The target is a WXG100 family type VII secretion target from a Chloroflexota bacterium.

Target sequence: MVSMPGLGDADACDRAAGDCDRAAQQLDGPIQSLSSVRGTVSSGWQGTAADSLGQSVQDRQKTLRQAQTDLRGAASSLRAAASQIRDAYRAQQQRQAQQRSSAALSH

Starting minibinder sequence: MSIKELMEKFVTIYNVLPPELRKEVGESMERAFEKLAEASGGDSEDADAVKKFKEWLKEEEKK

In silico complex, binder last:
């Protein structure tokens, strides 16, 4: 009975982790753009409207950084899953090699 | 990569995740997607995709 995940499933988890990292990395541009906006507002504009805009920009920037953290956390967990799948696969292969011809399987 | 594309890729691998990691990874993805949709200013396509992902994940966690 061998419906366990295989190396292809581990590779899919690693690819998904890479996609999460790339998505997080793609937020660097917007975050940097918002930092530029914050600098322009704080140095060139005054009053209640400038304060409100500055806070809104800060809130949006904070939300984007939190998204990056969550995406990178997901990527880390997906890579842990891939590692566990590969370990389980390797352990299974070693047991089967002990019970069968060792030439039948390779990693 | 859009929120929807990333969600679809995650859905295809959910059942190959070790059971003890499924909830952790799924909820991390959900939080990230919520924050991305929030930051985009309420794009209706992103909001709908997040809503569907949350409903799907809730059903999968019941299994």
């Amino acid at each position: 009975m061998v419906s366990m995940p295989g190396l292809g499933d581990a590779d899919a988890c690693d690819r998904a982790a890479g996609d999460c990292d790339r998505a997080a990395q793609q937020l660097d541009g917007p975050i940097q753009s918002l930092s530029s906006v914050r600098g322009t507002v704080s140095s060139g504009w005054q009053g209640t409207a400038a304060d409100s805009l500055g806070q809104s920009v800060q809130d949006r920037q904070k939300t984007l950084r939190q998204a990056q953290t969550d995406l990178r956390g997901a990527a880390s967990s997906l890579r842990a899953a891939a590692s566990q799948i590969r370990d389980a696969y390797r352990a299974q292969q070693q047991r089967q090699a002990q019970q069968r011809s060792s030439a039948a399987l390779s990693h | 990569m859009s929120i929807k594309e990333l969600m679809e890729k995650f859905v295809t691998i959910y059942n190959v995740l070790p059971p003890e990691l499924r909830k952790e990874v799924g909820e991390s993805m959900e939080r990230a997607f919520e924050k991305l949709a929030e930051a985009s200013g309420g794009d209706s396509e992103d909001a709908d995709a997040v809503k569907k992902f949350k409903e799907w994940l809730k059903e999968e966690e019941k299994k």

All structures and outcomes described here were predicted computationally, and none was verified by measurement.

## Round 1: L6D and L21F

As a variant of the starting design, L6D with L21F was predicted to be a weaker binder. The binder's Leu6, in helix 1, had rested against target Asp19, and its Leu21, in helix 2, against target Ala80 and Ala81. The variant could not be placed reliably. Charge repulsion at Asp19 or a ring crowding the alanines could each have been responsible.

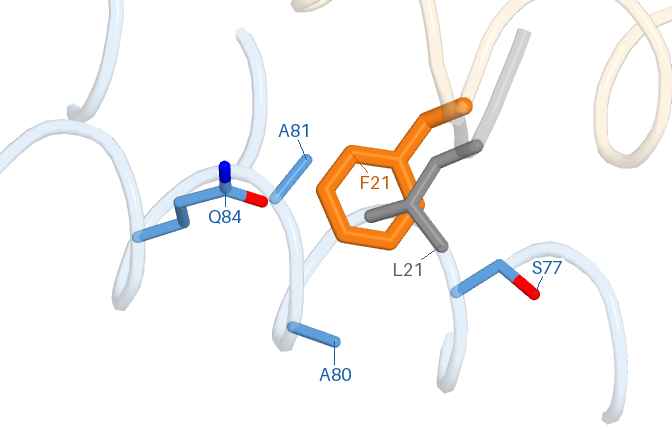
L21F near target Ser77, Ala80, Ala81 and Gln84, with the old side chain gray, the new one orange and target residues blue. These views use one predicted model apiece and draw its polar contacts as dashes; the text follows the consensus of the predictions, so the two can differ.

## Round 2: R31K

R31K was a predicted loss for binding. In the starting design, still the running best, Arg31 of helix 2 formed a salt bridge with target Asp70. Lysine kept the charge but gave no dependable pose, suggesting that arginine's reach or its broad guanidinium group mattered.

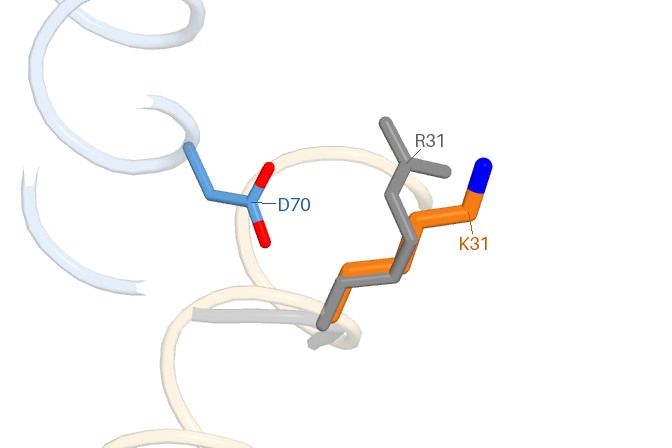
R31K beside target Asp70.

## Round 3: S28N

Against the running best, S28N likely won on binding in the prediction, and it was carried forward. Serine and asparagine at this helix 2 position both lay against target Ala74, while binder Ile13 lost its contact with target Ala12. The larger amide may have filled the space better, but the contacts did not explain the gain.

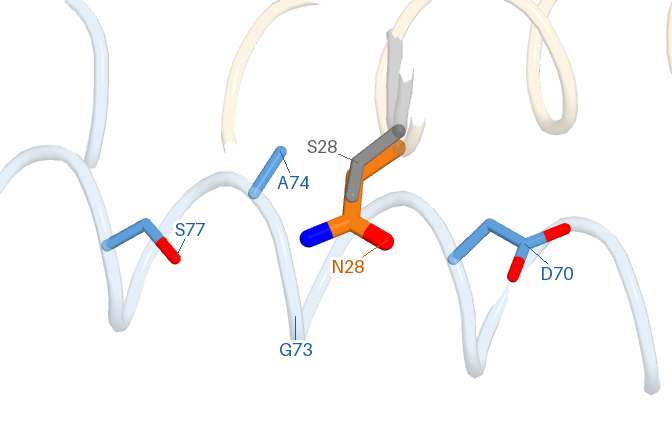
S28N among target Asp70, Gly73, Ala74 and Ser77.

## Round 4: E20Y

For E20Y, the computed result was a large loss of binding relative to the running best. The binder's Glu20, early in helix 2, had only grazed target Gln84, and the tyrosine variant had no well-defined placement. So marginal a contact did not account for the loss. Acidic residues often stabilize a helix's amino-terminal end, so the cost may have arisen within the binder.

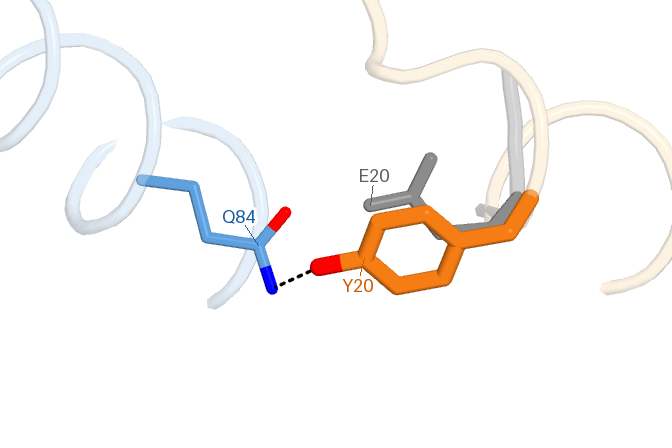
E20Y beside target Gln84.

## Round 5: V16I and L17M

The predicted verdict on V16I with L17M was an impaired binder. The binder's Val16, at the end of helix 1, had sat against target Pro5 and Asp9, while its Leu17, in the following loop, brushed target Cys13, Leu78 and Ala81. Longer side chains may have crowded this turn, but the new pose was uncertain and the two effects could not be separated.

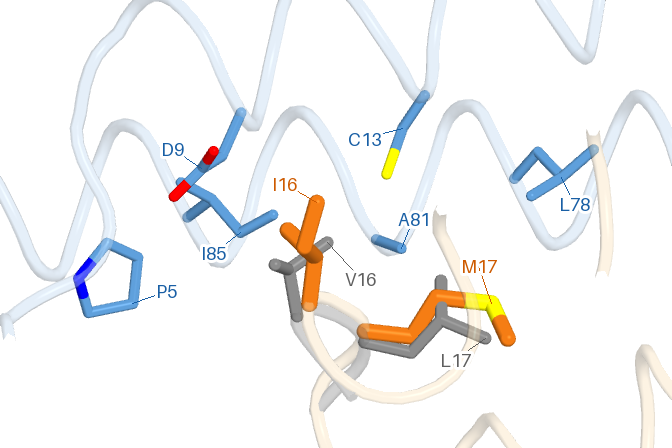
V16I and L17M with target Pro5, Asp9, Cys13, Leu78, Ala81 and Ile85.

## Round 6: E24D and V25I

As a variant of the running best, E24D with V25I was modelled as a far weaker binder. On binder helix 2, Glu24 had hydrogen-bonded to target Ser77, and Val25 had nestled against target Ser77 and Leu78. No trustworthy pose emerged. The shorter aspartate may have fallen short of the serine, isoleucine may have overfilled the valine's space, or both.

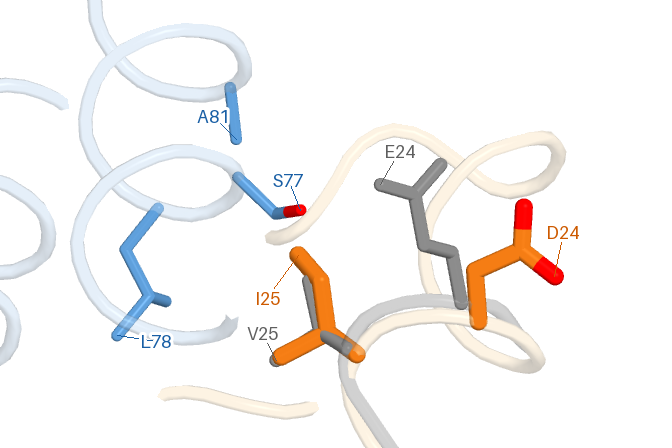
E24D and V25I near target Ser77, Leu78 and Ala81.

## Round 7: R31K

R31K, now in the design carrying Asn28, was a loss for predicted binding. The binder's Arg31 had both leaned on target Asp70 and formed a salt bridge with it. The lysine variant's position was again unresolved, so the nearby asparagine apparently did not make arginine dispensable.

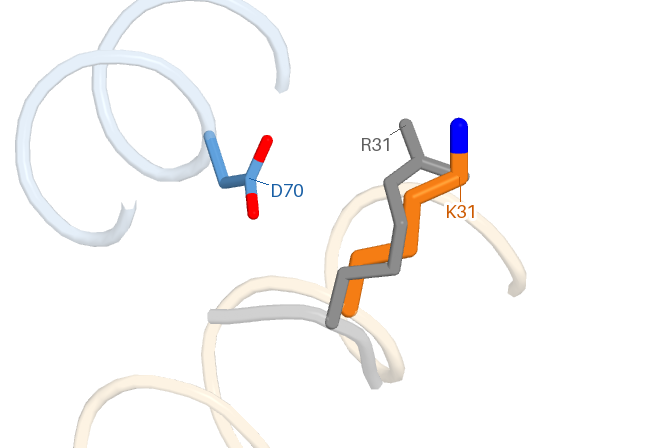
R31K next to target Asp70.

## Round 8: V16H and L36Y

Against the running best, V16H with L36Y was predicted to lose heavily on binding. The binder's Val16 had touched target Pro5 and Asp9, and its Leu36, far along helix 2, had made nonpolar contact with target Leu27 and Ala67. Both changes put larger, more polar rings in place of aliphatic groups. Either might have fitted poorly, but there was no reliable complex to inspect.

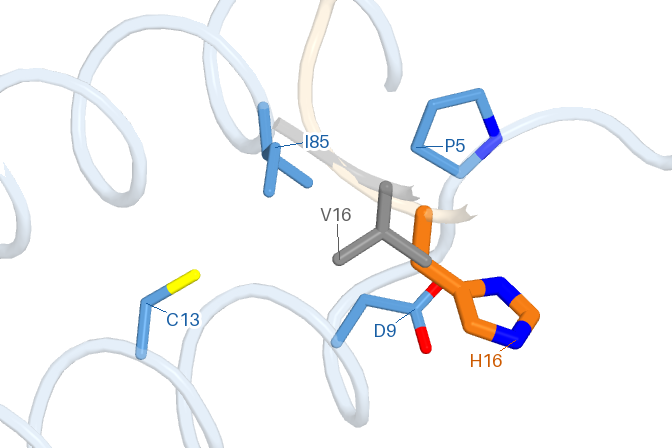
V16H with target Pro5, Asp9, Cys13 and Ile85.

## Round 9: I3L and R31K

When binding was computed for I3L with R31K, the result was a large loss relative to the running best. The binder's Ile3, in helix 1, had made no consistent target contact, whereas its Arg31 had paired with target Asp70. The variant found no convincing placement. Since R31K alone had cost less in the same design, I3L may have added a penalty, perhaps through the binder's own packing.

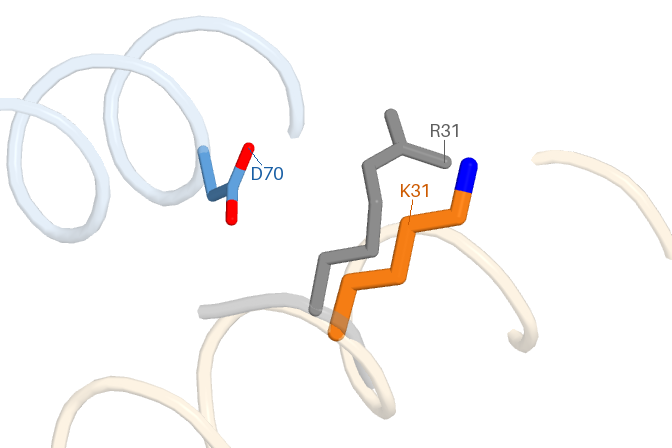
R31K shown with target Asp70.

## Round 10: V16I

For V16I alone, the computed verdict was impaired binding. Isoleucine added just one carbon where binder Val16 had met target Pro5 and Asp9, yet the pose became uncertain. This suggested a tight site, and showed that a loss like that of round 5 did not require L17M.

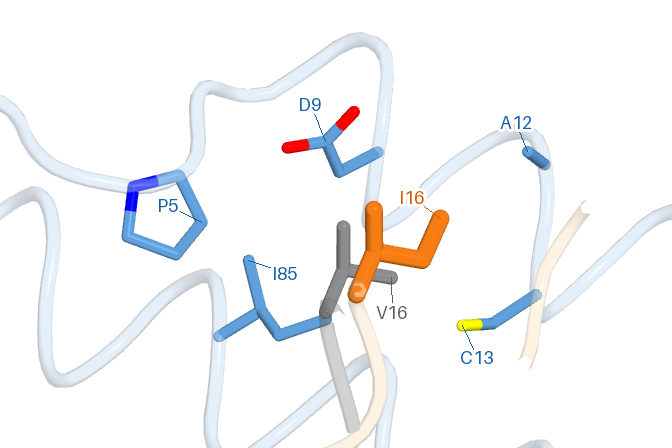
V16I among target Pro5, Asp9, Ala12, Cys13 and Ile85.

## Round 11: V25L

V25L made the running best a much weaker binder in the prediction. The binder's Val25 had fitted against target Ser77 and Leu78, and with leucine no clear arrangement was found. Leucine is also hydrophobic and generally suits helices better, so its greater length and different branching were the likelier problem.

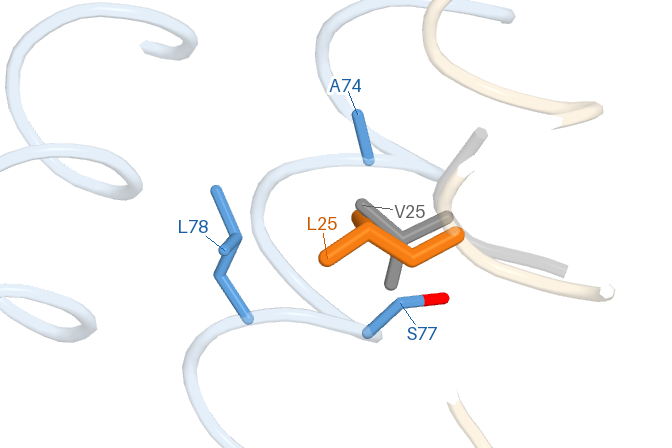
V25L near target Ala74, Ser77 and Leu78.

## Round 12: V25Q

V25Q was a large predicted loss for binding. It put a long polar side chain where the binder's valine had covered target Ser77 and Leu78, and left the complex poorly defined. Burying an amide may have been costly, but extra size was the feature shared by isoleucine, leucine and glutamine here.

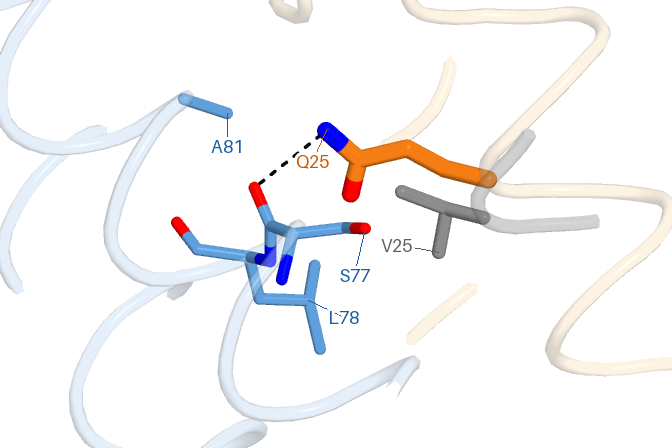
V25Q near target Ser77, Leu78 and Ala81.

## Round 13: V16W

Against the running best, V16W was expected to lose on binding by a wide margin. A bulky indole replaced the binder's compact valine next to target Pro5 and Asp9, and no credible pose resulted. Together with the isoleucine and histidine variants, this pointed to little spare room at the end of helix 1.

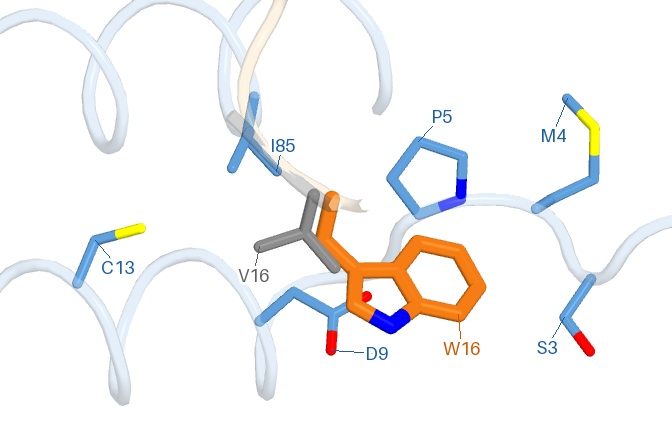
V16W with target Ser3, Met4, Pro5, Asp9, Cys13 and Ile85.

## Round 14: E38K

For E38K, the modelled result was a gain in binding over the running best, and the change was kept alongside S28N. The binder's Glu38, late in helix 2, had rested on target Thr63, which lysine only skimmed. The contacts therefore did not explain the gain. Reversing the charge might have suited a target face bearing Asp70, or eased repulsion among the binder's own acidic residues.

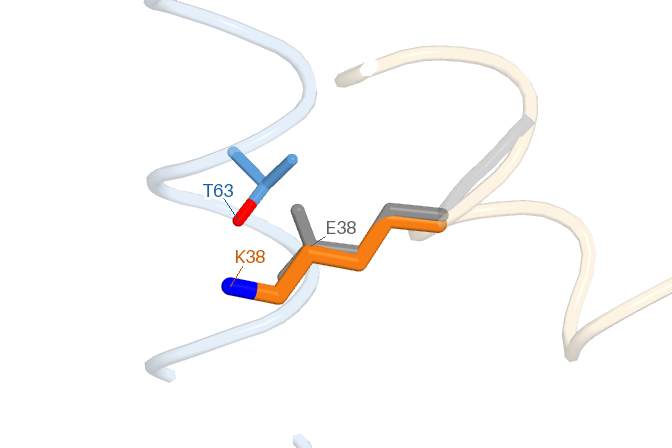
E38K beside target Thr63.

## Round 15: I13V and G26A

The predicted verdict on I13V with G26A was a greatly improved binder, and both changes joined the running best. In binder helix 1, Ile13 had touched target Cys13, whereas Val13 met both Ala12 and Cys13. The binder's Leu6 also gained contact with target Ala23, and its Asn28 with target Gly73. Neither glycine nor alanine at binder position 26 consistently touched the target.

Trimming the isoleucine may have let the binder settle closer, while alanine may have steadied helix 2. Neither change was tried alone, so the credit could not be divided.

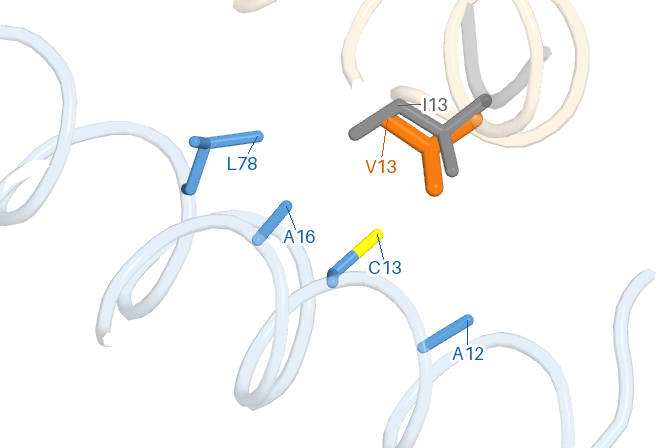
I13V with target Ala12, Cys13, Ala16 and Leu78.

## Round 16: V16I

As a variant of the new running best, V16I was predicted to be a weaker binder. This time the new contacts could be read: binder Val16 had lain against target Pro5 and Asp9, whereas Ile16 kept Asp9 but exchanged Pro5 for Cys13. The larger side chain apparently sat differently, and the new contact did not seem to compensate.

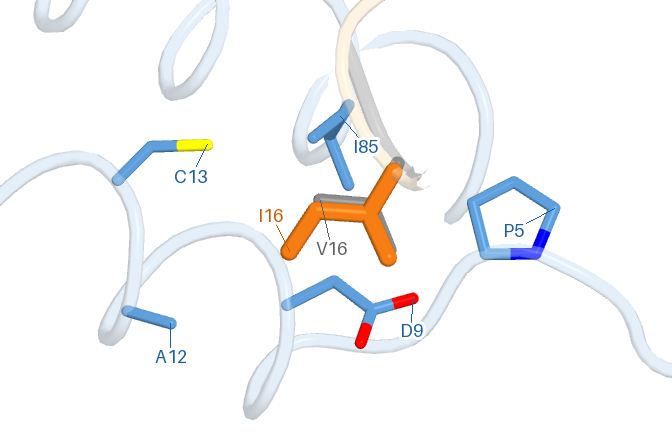
V16I near target Pro5, Asp9, Ala12, Cys13 and Ile85.

## Round 17: R31K

R31K was a large loss for computed binding against the running best. The binder's Lys31 still touched target Asp70, but the salt bridge made by Arg31 was gone. This offered a plausible reason for the earlier lysine results too: the pairing seemed to need arginine's geometry as well as its charge.

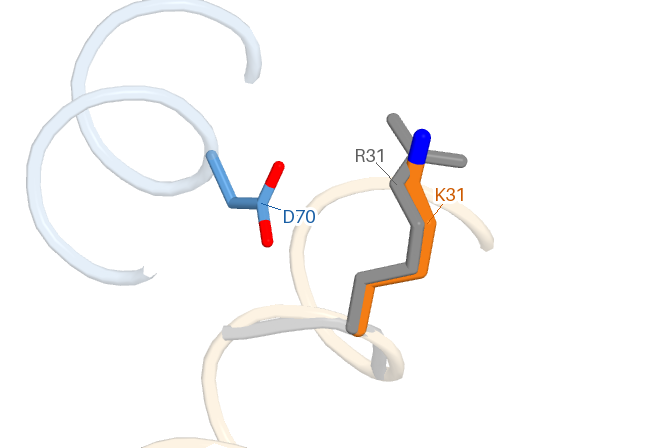
R31K alongside target Asp70.

## The resulting design and the target's preferences

The best design overall carried I13V, G26A, S28N and E38K. It was predicted to bind far better than the start, and its interface was modelled with confidence.

Final sequence: MSIKELMEKFVTVYNVLPPELRKEVAENMERAFEKLAKASGGDSEDADAVKKFKEWLKEEEKK

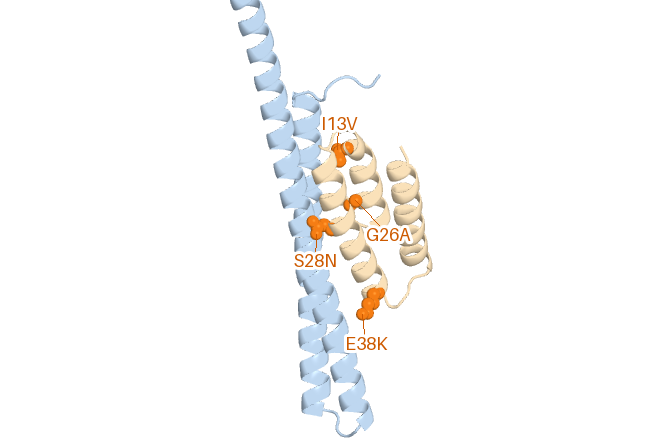
The whole final complex, with the target pale blue, the binder pale orange and side chains that differ from the start as orange spheres.

The predictions favored compact hydrophobic side chains against this alanine-rich target: binder Val13 on target Ala12 and Cys13, Val16 on target Pro5 and Asp9, and Val25 on target Ser77 and Leu78. The binder's Leu6, Leu17, Leu21 and Leu36 extended that surface, though each was changed only in combination. Its Pro18, Met29, Ala32 and Ala39 also made contact but were never varied.

Among polar residues, the predictions most clearly favored binder Arg31 for its salt bridge to target Asp70. The modelled interface also paired binder Lys35 with that aspartate, Lys9 with target Asp19, and Glu24 with target Ser77, though none of these was tested alone. In the binder, Asn28 was preferred to serine and Lys38 to glutamate, while Ala26 was favored in company with Val13.

The changes to avoid, by these predictions, were enlarging binder Val16 or Val25, exchanging its Arg31 for lysine, and replacing its Glu20 with tyrosine. Every variant that introduced an aromatic ring fared worse, and even conservative substitutions were costly where the fit appeared close.